Q: The target is a bacterial cyclic pyranopterin monophosphate synthase, possibly one domain of it, and the binder is a 71-residue minibinder. What is this target?
Target: MKNFTHIKDKKASMVDISKKKITFRESKASGKIKFSKKTYLHIKKHGSPKGEIFSTARIASIQATKKTSELIPMCHNIDLNYINIEFTFVEKDLSILIESSVKTNNTTGVEMEALTAVSIAALTIYDMCKSTDKSIKITDIKLTYKSGGKSGTFPK
Starting binder: SRREERFRRRSLREARRLLRRAKHDPEMARYLRLIRRGVETNDVRRHRDDFIRLLRFARRYLDRAERRARQ

A model of the two together, with the target as the first chain:
Amino acid sequence: MKNFTHIKDKKASMVDISKKKITFRESKASGKIKFSKKTYLHIKKHGSPKGEIFSTARIASIQATKKTSELIPMCHNIDLNYINIEFTFVEKDLSILIESSVKTNNTTGVEMEALTAVSIAALTIYDMCKSTDKSIKITDIKLTYKSGGKSGTFPK
Amino acid sequence: SRREERFRRRSLREARRLLRRAKHDPEMARYLRLIRRGVETNDVRRHRDDFIRLLRFARRYLDRAERRARQ
């Protein structure tokens, strides 16, 4: 007894598609990359968010985020208005917190773009440091915020 | 703007010059191709300092590598 109503409602689905509107969408994600103490202190000597490691990771991440639909098969190709990646030293656990923010005006959200930005930034830093640190771990990649669209805001 | 396009052209010229110096260094060549594509496809106003920093790093790396080859 399933799908009869769905078949009859096919015309309603077409109307819903025609009413789908471009809205502002924002998503944020975070992740951590953890090091040995020696590597952490070395990265910290380059010091500010303006070091070459962070600039490389930011630019690589932005380029990859624009290509998220090429990497994640179920993602739509989305023009992005804003991509930002920030890096914060977390001395207590010898890590860098990576945070992304992605914004668009579109009919679909940018959760996967935000997650891709963090993931590629982490992988880029990993790759730049791997010859001197074999203990690097990428952890805690997660969506931390989204707004817009039918599913509403997460979290409030 | 005209200032941003001038920066883009100068940065691309520098990246191409450094790529020629890196022809026997495939990792640095890949790095420089990232920089070049970044300058071509991004808002250079927002990321000007990033591109300056990346090009300076690549140049210093190649300068050091060439000095070591002469010793």

A: It is an enzyme of molybdenum cofactor biosynthesis. All structures here are computed models, and whether each change helps or hurts binding is likewise a computational prediction that no measurement has confirmed.

Q: What does the site look like?

A: It centres on a target helix running from Glu52 to Lys67. Ile59, Ala60 and Ile62 offer a nonpolar surface, Ser55, Thr56 and Gln63 are polar, and Arg58, Lys66 and Lys67 are positively charged. The target's Lys50–Gly51 loop and its Tyr82–Asn84 strand flank the helix. In the starting binder, helix 2 brings Tyr31 and Leu34, a loop brings Asn42, and helix 3 brings Arg46, His47, Asp50, Phe51, Arg53 and Leu54. This is the first baseline.

Q: Take Phe57→Pro plus Arg60→Leu, both in binder helix 3. What happens?

A: Predicted affinity falls sharply, and the baseline stays. Phe57 only grazes the target's Glu52 and Arg60 has no steady contact; with the changes, the model no longer places the binder reliably. Proline disrupts helices, which may contribute, but the pair cannot be separated.

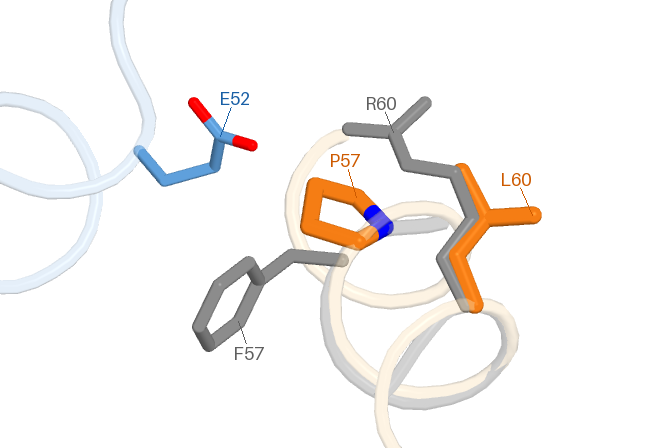
Binder Phe57→Pro and Arg60→Leu laid onto the earlier pose, with target Glu52; old side chains are gray, new ones orange and target residues blue. Dashes in these pictures mark polar contacts in a single prediction; the text follows the consensus of the predictions, so the two can differ.

Q: And Arg46→Ile plus Arg59→Glu, also in helix 3?

A: This variant is predicted to bind far more weakly, so the baseline is kept. Arg46 packs against the target's Tyr82 and hydrogen-bonds to the backbone of Ile83, while Arg59 has no steady contact. Isoleucine cannot make that hydrogen bond, a possible factor, but the variant has no trustworthy pose and either mutation could be responsible.

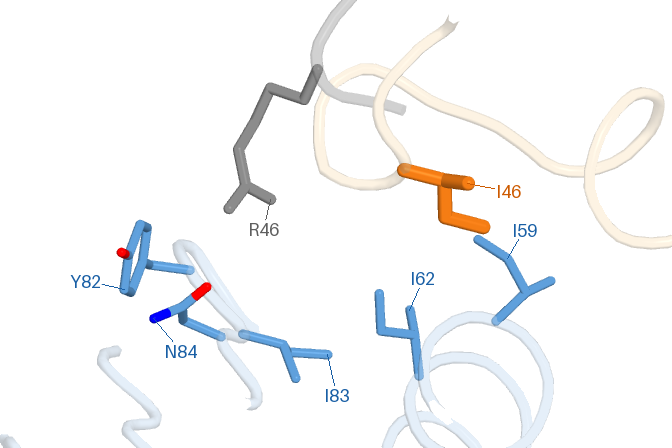
Binder Arg46→Ile laid onto the earlier pose, with target Ile59, Ile62, Tyr82, Ile83 and Asn84.

Q: What does Phe57→Leu do alone?

A: It strongly underperforms the baseline in silico and is not adopted. Again the predicted placement is lost. Leucine is nonpolar but not aromatic, yet Phe57's faint touch on the target's Glu52 is too little to explain so large a drop.

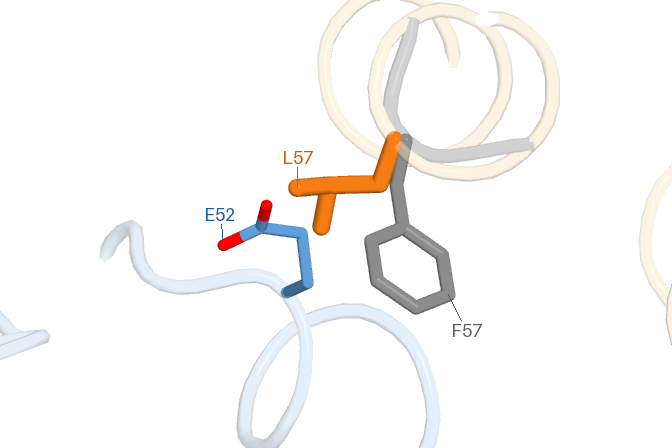
Binder Phe57→Leu laid onto the earlier pose, with target Glu52.

Q: Now Leu54→Val, on helix 3?

A: The variant comes out clearly ahead in the prediction and becomes the baseline. Val54 packs on the target's Ser55 and Ile59, just as Leu54 did. Elsewhere, binder Asn42 gains packing on Ile62, while Arg46 loses its hydrogen bond to Ile83's backbone. The smaller side chain may simply fit better, but the contacts do not settle it.

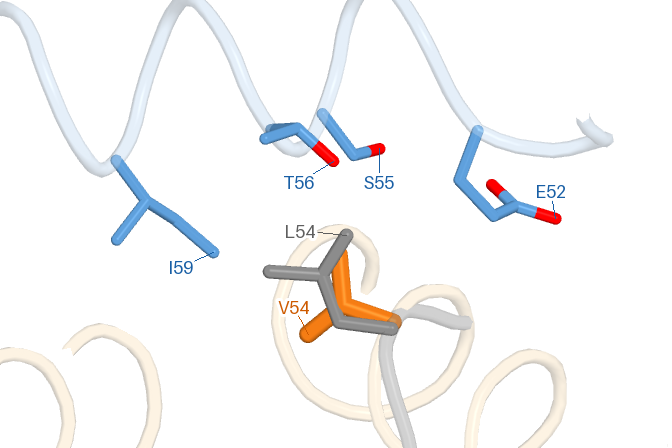
Binder Leu54→Val with target Glu52, Ser55, Thr56 and Ile59.

Q: With Val54 in place, what about Leu34→Phe on helix 2 plus His47→Leu on helix 3?

A: Predicted affinity rises plainly, and both mutations are carried forward. Leu34 packs on the target's Ile59 and Ala60, and its backbone hydrogen-bonds to Gln63; Phe34 loses that bond but adds packing on Thr56. His47 touches Ile62, whereas Leu47 also reaches Arg58 and Ile59. The likely gain is more nonpolar cover over the target helix, though the two shares are unknown. Arg46 also regains its bond to Ile83, while Thr41's backbone bond to Lys66 disappears.

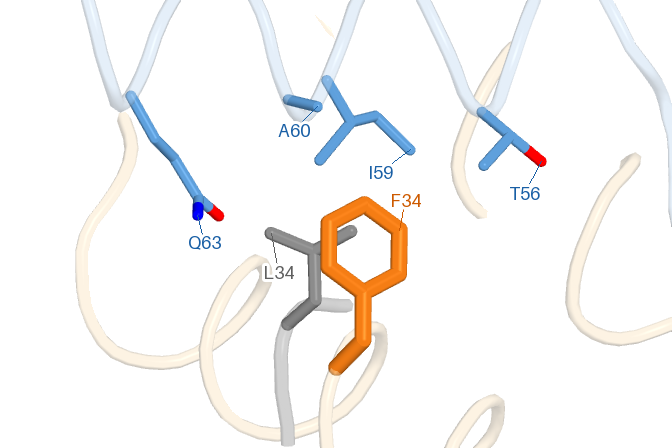
Binder Leu34→Phe with target Thr56, Ile59, Ala60 and Gln63.

Q: How does Tyr31→Arg plus Asp50→Glu fare?

A: It is predicted to destabilize the complex severely, so the baseline stands. Tyr31 packs on and hydrogen-bonds to the target's Thr56; Arg31 keeps a hydrogen bond there and adds one to Lys50's backbone, but loses the packing. Glu50 retains Asp50's salt bridge with Arg58 but not its hydrogen bond to Ser55. Placing a positive arginine near Lys50 may be unfavorable, though the pair hides which mutation matters more.

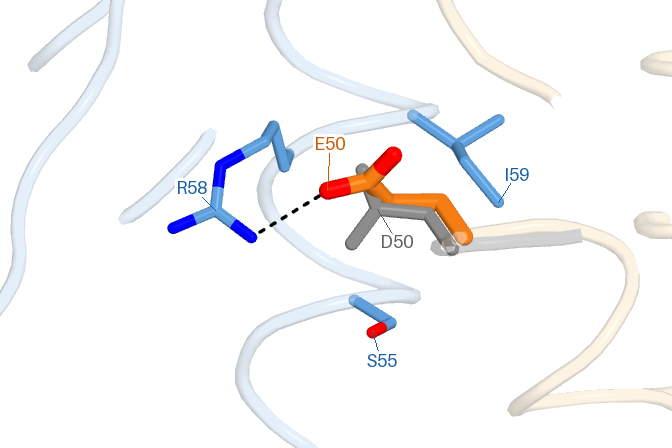
Binder Asp50→Glu with target Ser55, Arg58 and Ile59.

Q: What about Phe34→His plus Tyr61→Glu?

A: The variant falls far behind in the prediction and is dropped. Phe34 packs on the target's Thr56, Ile59 and Ala60, whereas Tyr61 has no steady contact. No reliable pose remains. Histidine is more polar than phenylalanine and probably suits this nonpolar patch less well, but Tyr61→Glu may share the blame.

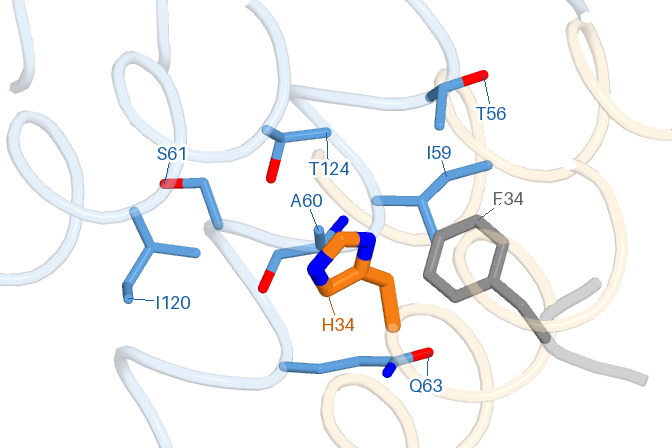
Binder Phe34→His laid onto the earlier pose, with target Thr56, Ile59, Ala60, Ser61, Gln63, Ile120 and Thr124.

Q: Try Arg37→Gln on helix 2 plus Asp50→Leu on helix 3.

A: Predicted affinity drops heavily, leaving the baseline unchanged. Arg37 has only a marginal contact with the target's Gln63, but Asp50 forms a salt bridge with Arg58 and a hydrogen bond to Ser55. Leucine can make neither, a plausible cause of the lost pose, although the mutations are not tested separately here.

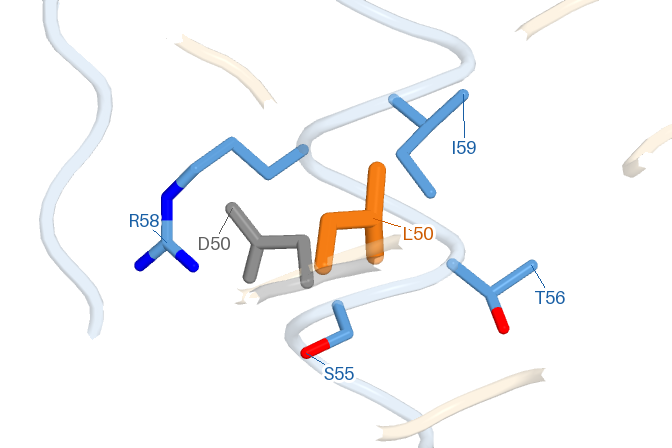
Binder Asp50→Leu laid onto the earlier pose, with target Ser55, Thr56, Arg58 and Ile59.

Q: What do Arg37→Glu and Asn42→Leu, the latter in the loop, do together?

A: Together they are predicted to bind more tightly, by a clear margin, and both join the baseline. Glu37 forms a salt bridge with the target's Lys67, where Arg37 barely met Gln63. Asn42 hydrogen-bonds to Gln63 and Lys66; Leu42 instead packs on both and on Ile62. Opposite charge at one position and nonpolar contact at the other may both help, in unknown proportions.

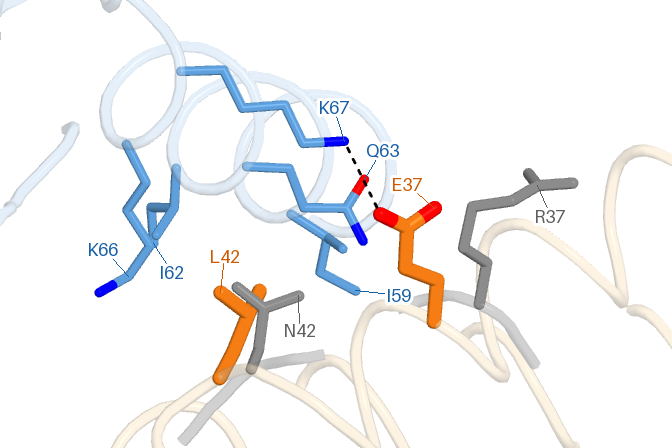
Binder Asn42→Leu and Arg37→Glu with target Ile59, Ile62, Gln63, Lys66 and Lys67.

Q: Next, Arg53→Trp plus Phe57→Val on helix 3?

A: This one is predicted to bind more weakly, and the baseline holds. Arg53 hydrogen-bonds to the backbone of the target's Lys50 and packs on Lys50 and Gly51. Trp53 packs on Gly51 and Glu52 without that bond, a likely cost. Val57 still packs on Glu52, as Phe57 did, so its share is unclear.

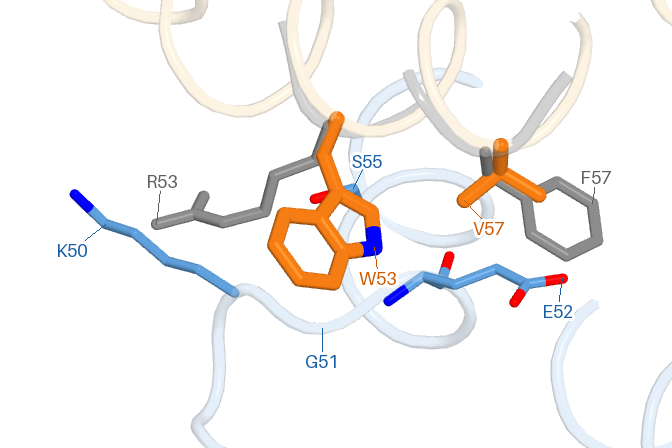
Binder Arg53→Trp and Phe57→Val with target Lys50, Gly51, Glu52 and Ser55.

Q: What if Asp50→Gln is made alone?

A: The variant underperforms the baseline in silico and is set aside. Gln50 packs on the target's Ser55, Arg58 and Ile59, yet both the salt bridge with Arg58 and the hydrogen bond to Ser55 are gone. Losing the negative charge opposite Arg58 is the likeliest reason. Binder Arg46 also stops packing on Tyr82.

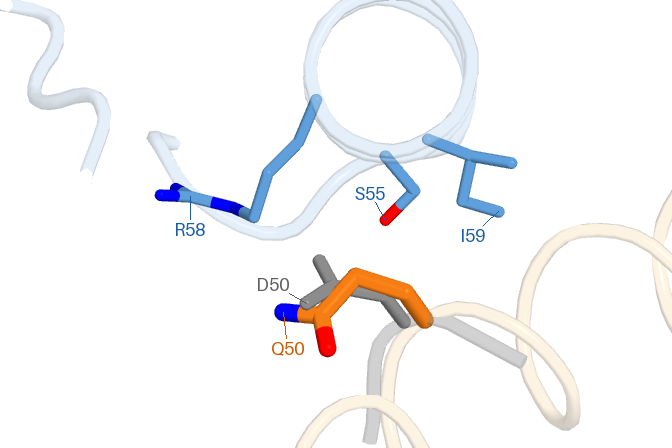
Binder Asp50→Gln with target Ser55, Arg58 and Ile59.

Q: And Tyr31→Leu plus Phe57→Tyr?

A: The complex is predicted to be greatly destabilized, so neither mutation is kept. Leu31 hardly meets the target's Thr56 and cannot replace Tyr31's hydrogen bond, which may matter. Tyr57 leaves Glu52 for Lys50 and Gly51. Phe34 also loses its packing on Thr56, and Val54 its packing on Ile59. The individual effects remain mixed.

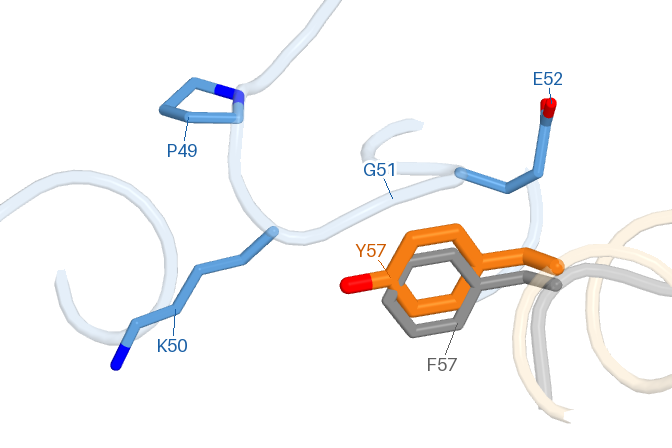
Binder Phe57→Tyr with target Pro49, Lys50, Gly51 and Glu52.

Q: Does Glu37→Gln plus Leu42→Ile change much?

A: Yes, predicted affinity falls, though not drastically, and the baseline remains. Gln37 only brushes the target's Gln63 and Lys67, since an uncharged side chain cannot keep the salt bridge. Ile42 picks up Ile59 and keeps Ile62 and Gln63 but gives up Lys66. Lost charge pairing is a reasonable suspect, not an isolated cause.

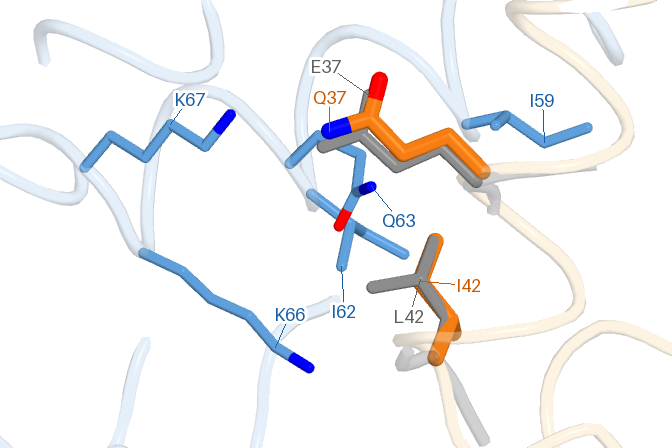
Binder Leu42→Ile and Glu37→Gln with target Ile59, Ile62, Gln63, Lys66 and Lys67.

Q: Consider Leu42→Lys plus Val54→Ile.

A: It comes out far behind in the prediction, with no dependable pose, and is rejected. Leu42 packs on the target's Ile62, Gln63 and Lys66; Val54 packs on Ser55 and Ile59. A lysine close to Lys66 probably invites charge repulsion, but Val54→Ile could also contribute.

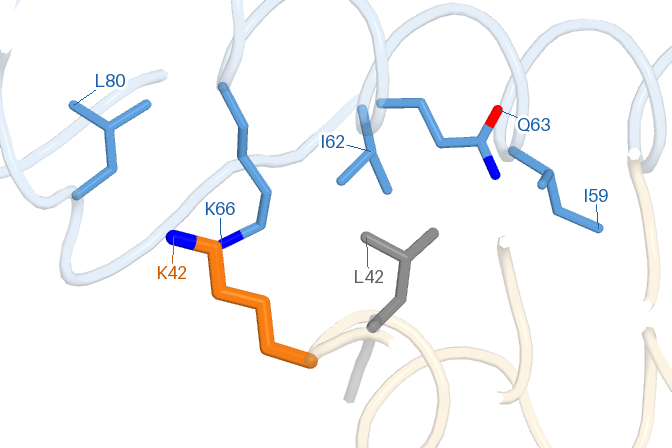
Binder Leu42→Lys laid onto the earlier pose, with target Ile59, Ile62, Gln63, Lys66 and Leu80.

Q: What about Arg46→Lys alone?

A: Predicted affinity is essentially unchanged, so the baseline keeps Arg46. Lys46 has only weak contact with the target's Asn81 and Tyr82, and the hydrogen bond to Ile83's backbone is lost. That bond apparently adds little to the prediction.

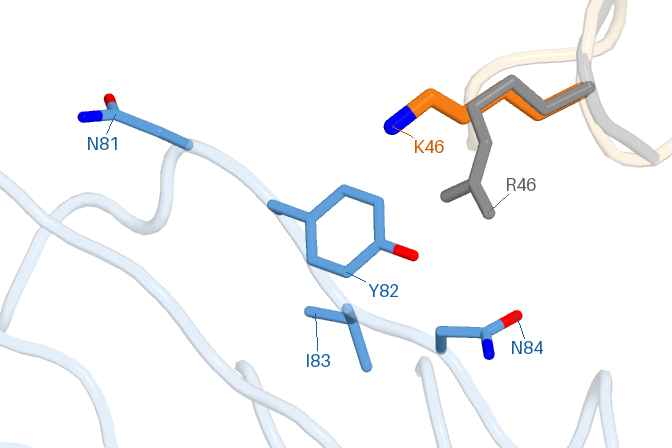
Binder Arg46→Lys with target Asn81, Tyr82, Ile83 and Asn84.

Q: And Arg46→Met?

A: The prediction puts it level with the baseline, which again stays as it is. Met46 trades the contacts with the target's Tyr82 and Ile83 for packing on Ile62. Nonpolar contact may offset the lost polar one.

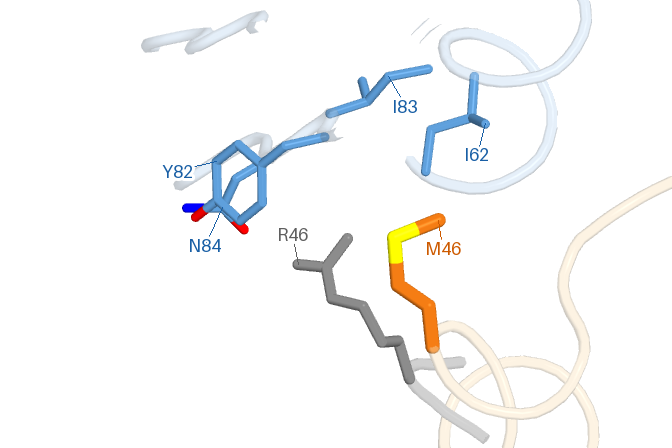
Binder Arg46→Met with target Ile62, Tyr82, Ile83 and Asn84.

Q: Which design is the overall best?

A: It is the baseline carrying Leu34→Phe, Arg37→Glu, Asn42→Leu, His47→Leu and Leu54→Val, and it is predicted to bind far more tightly than the starting binder.
Best design: SRREERFRRRSLREARRLLRRAKHDPEMARYLRFIREGVETLDVRRLRDDFIRVLRFARRYLDRAERRARQ

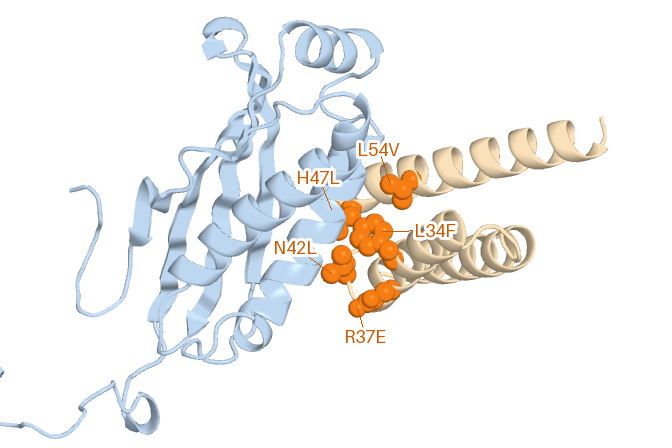
The whole final complex, target pale blue and binder pale orange, with the side chains that differ from the start as orange spheres.

Q: What does this target want from a binder?

A: The predictions favor nonpolar side chains over the target's Ile59, Ala60 and Ile62: Phe34, Leu42, Leu47, Phe51 and Val54 supply them, though Phe51 is never varied. Position 50 calls for a negative charge facing Arg58, best supported by the variant with Asp50→Gln alone; aspartate also reaches Ser55. Glu37 appears useful opposite Lys67, but it is tested only alongside changes at position 42. Tyr31 and Arg53 look worth keeping for their contacts with Thr56 and the Lys50–Gly51 loop, again from paired evidence. Phe57 deserves caution: leucine alone is costly there, for reasons the contacts leave open. Position 46 is tolerant, accepting arginine, lysine or methionine about equally. What to avoid, as far as the predictions go, is a polar side chain at 34, a positive one at 42 near Lys66, and loss of the charge at 50.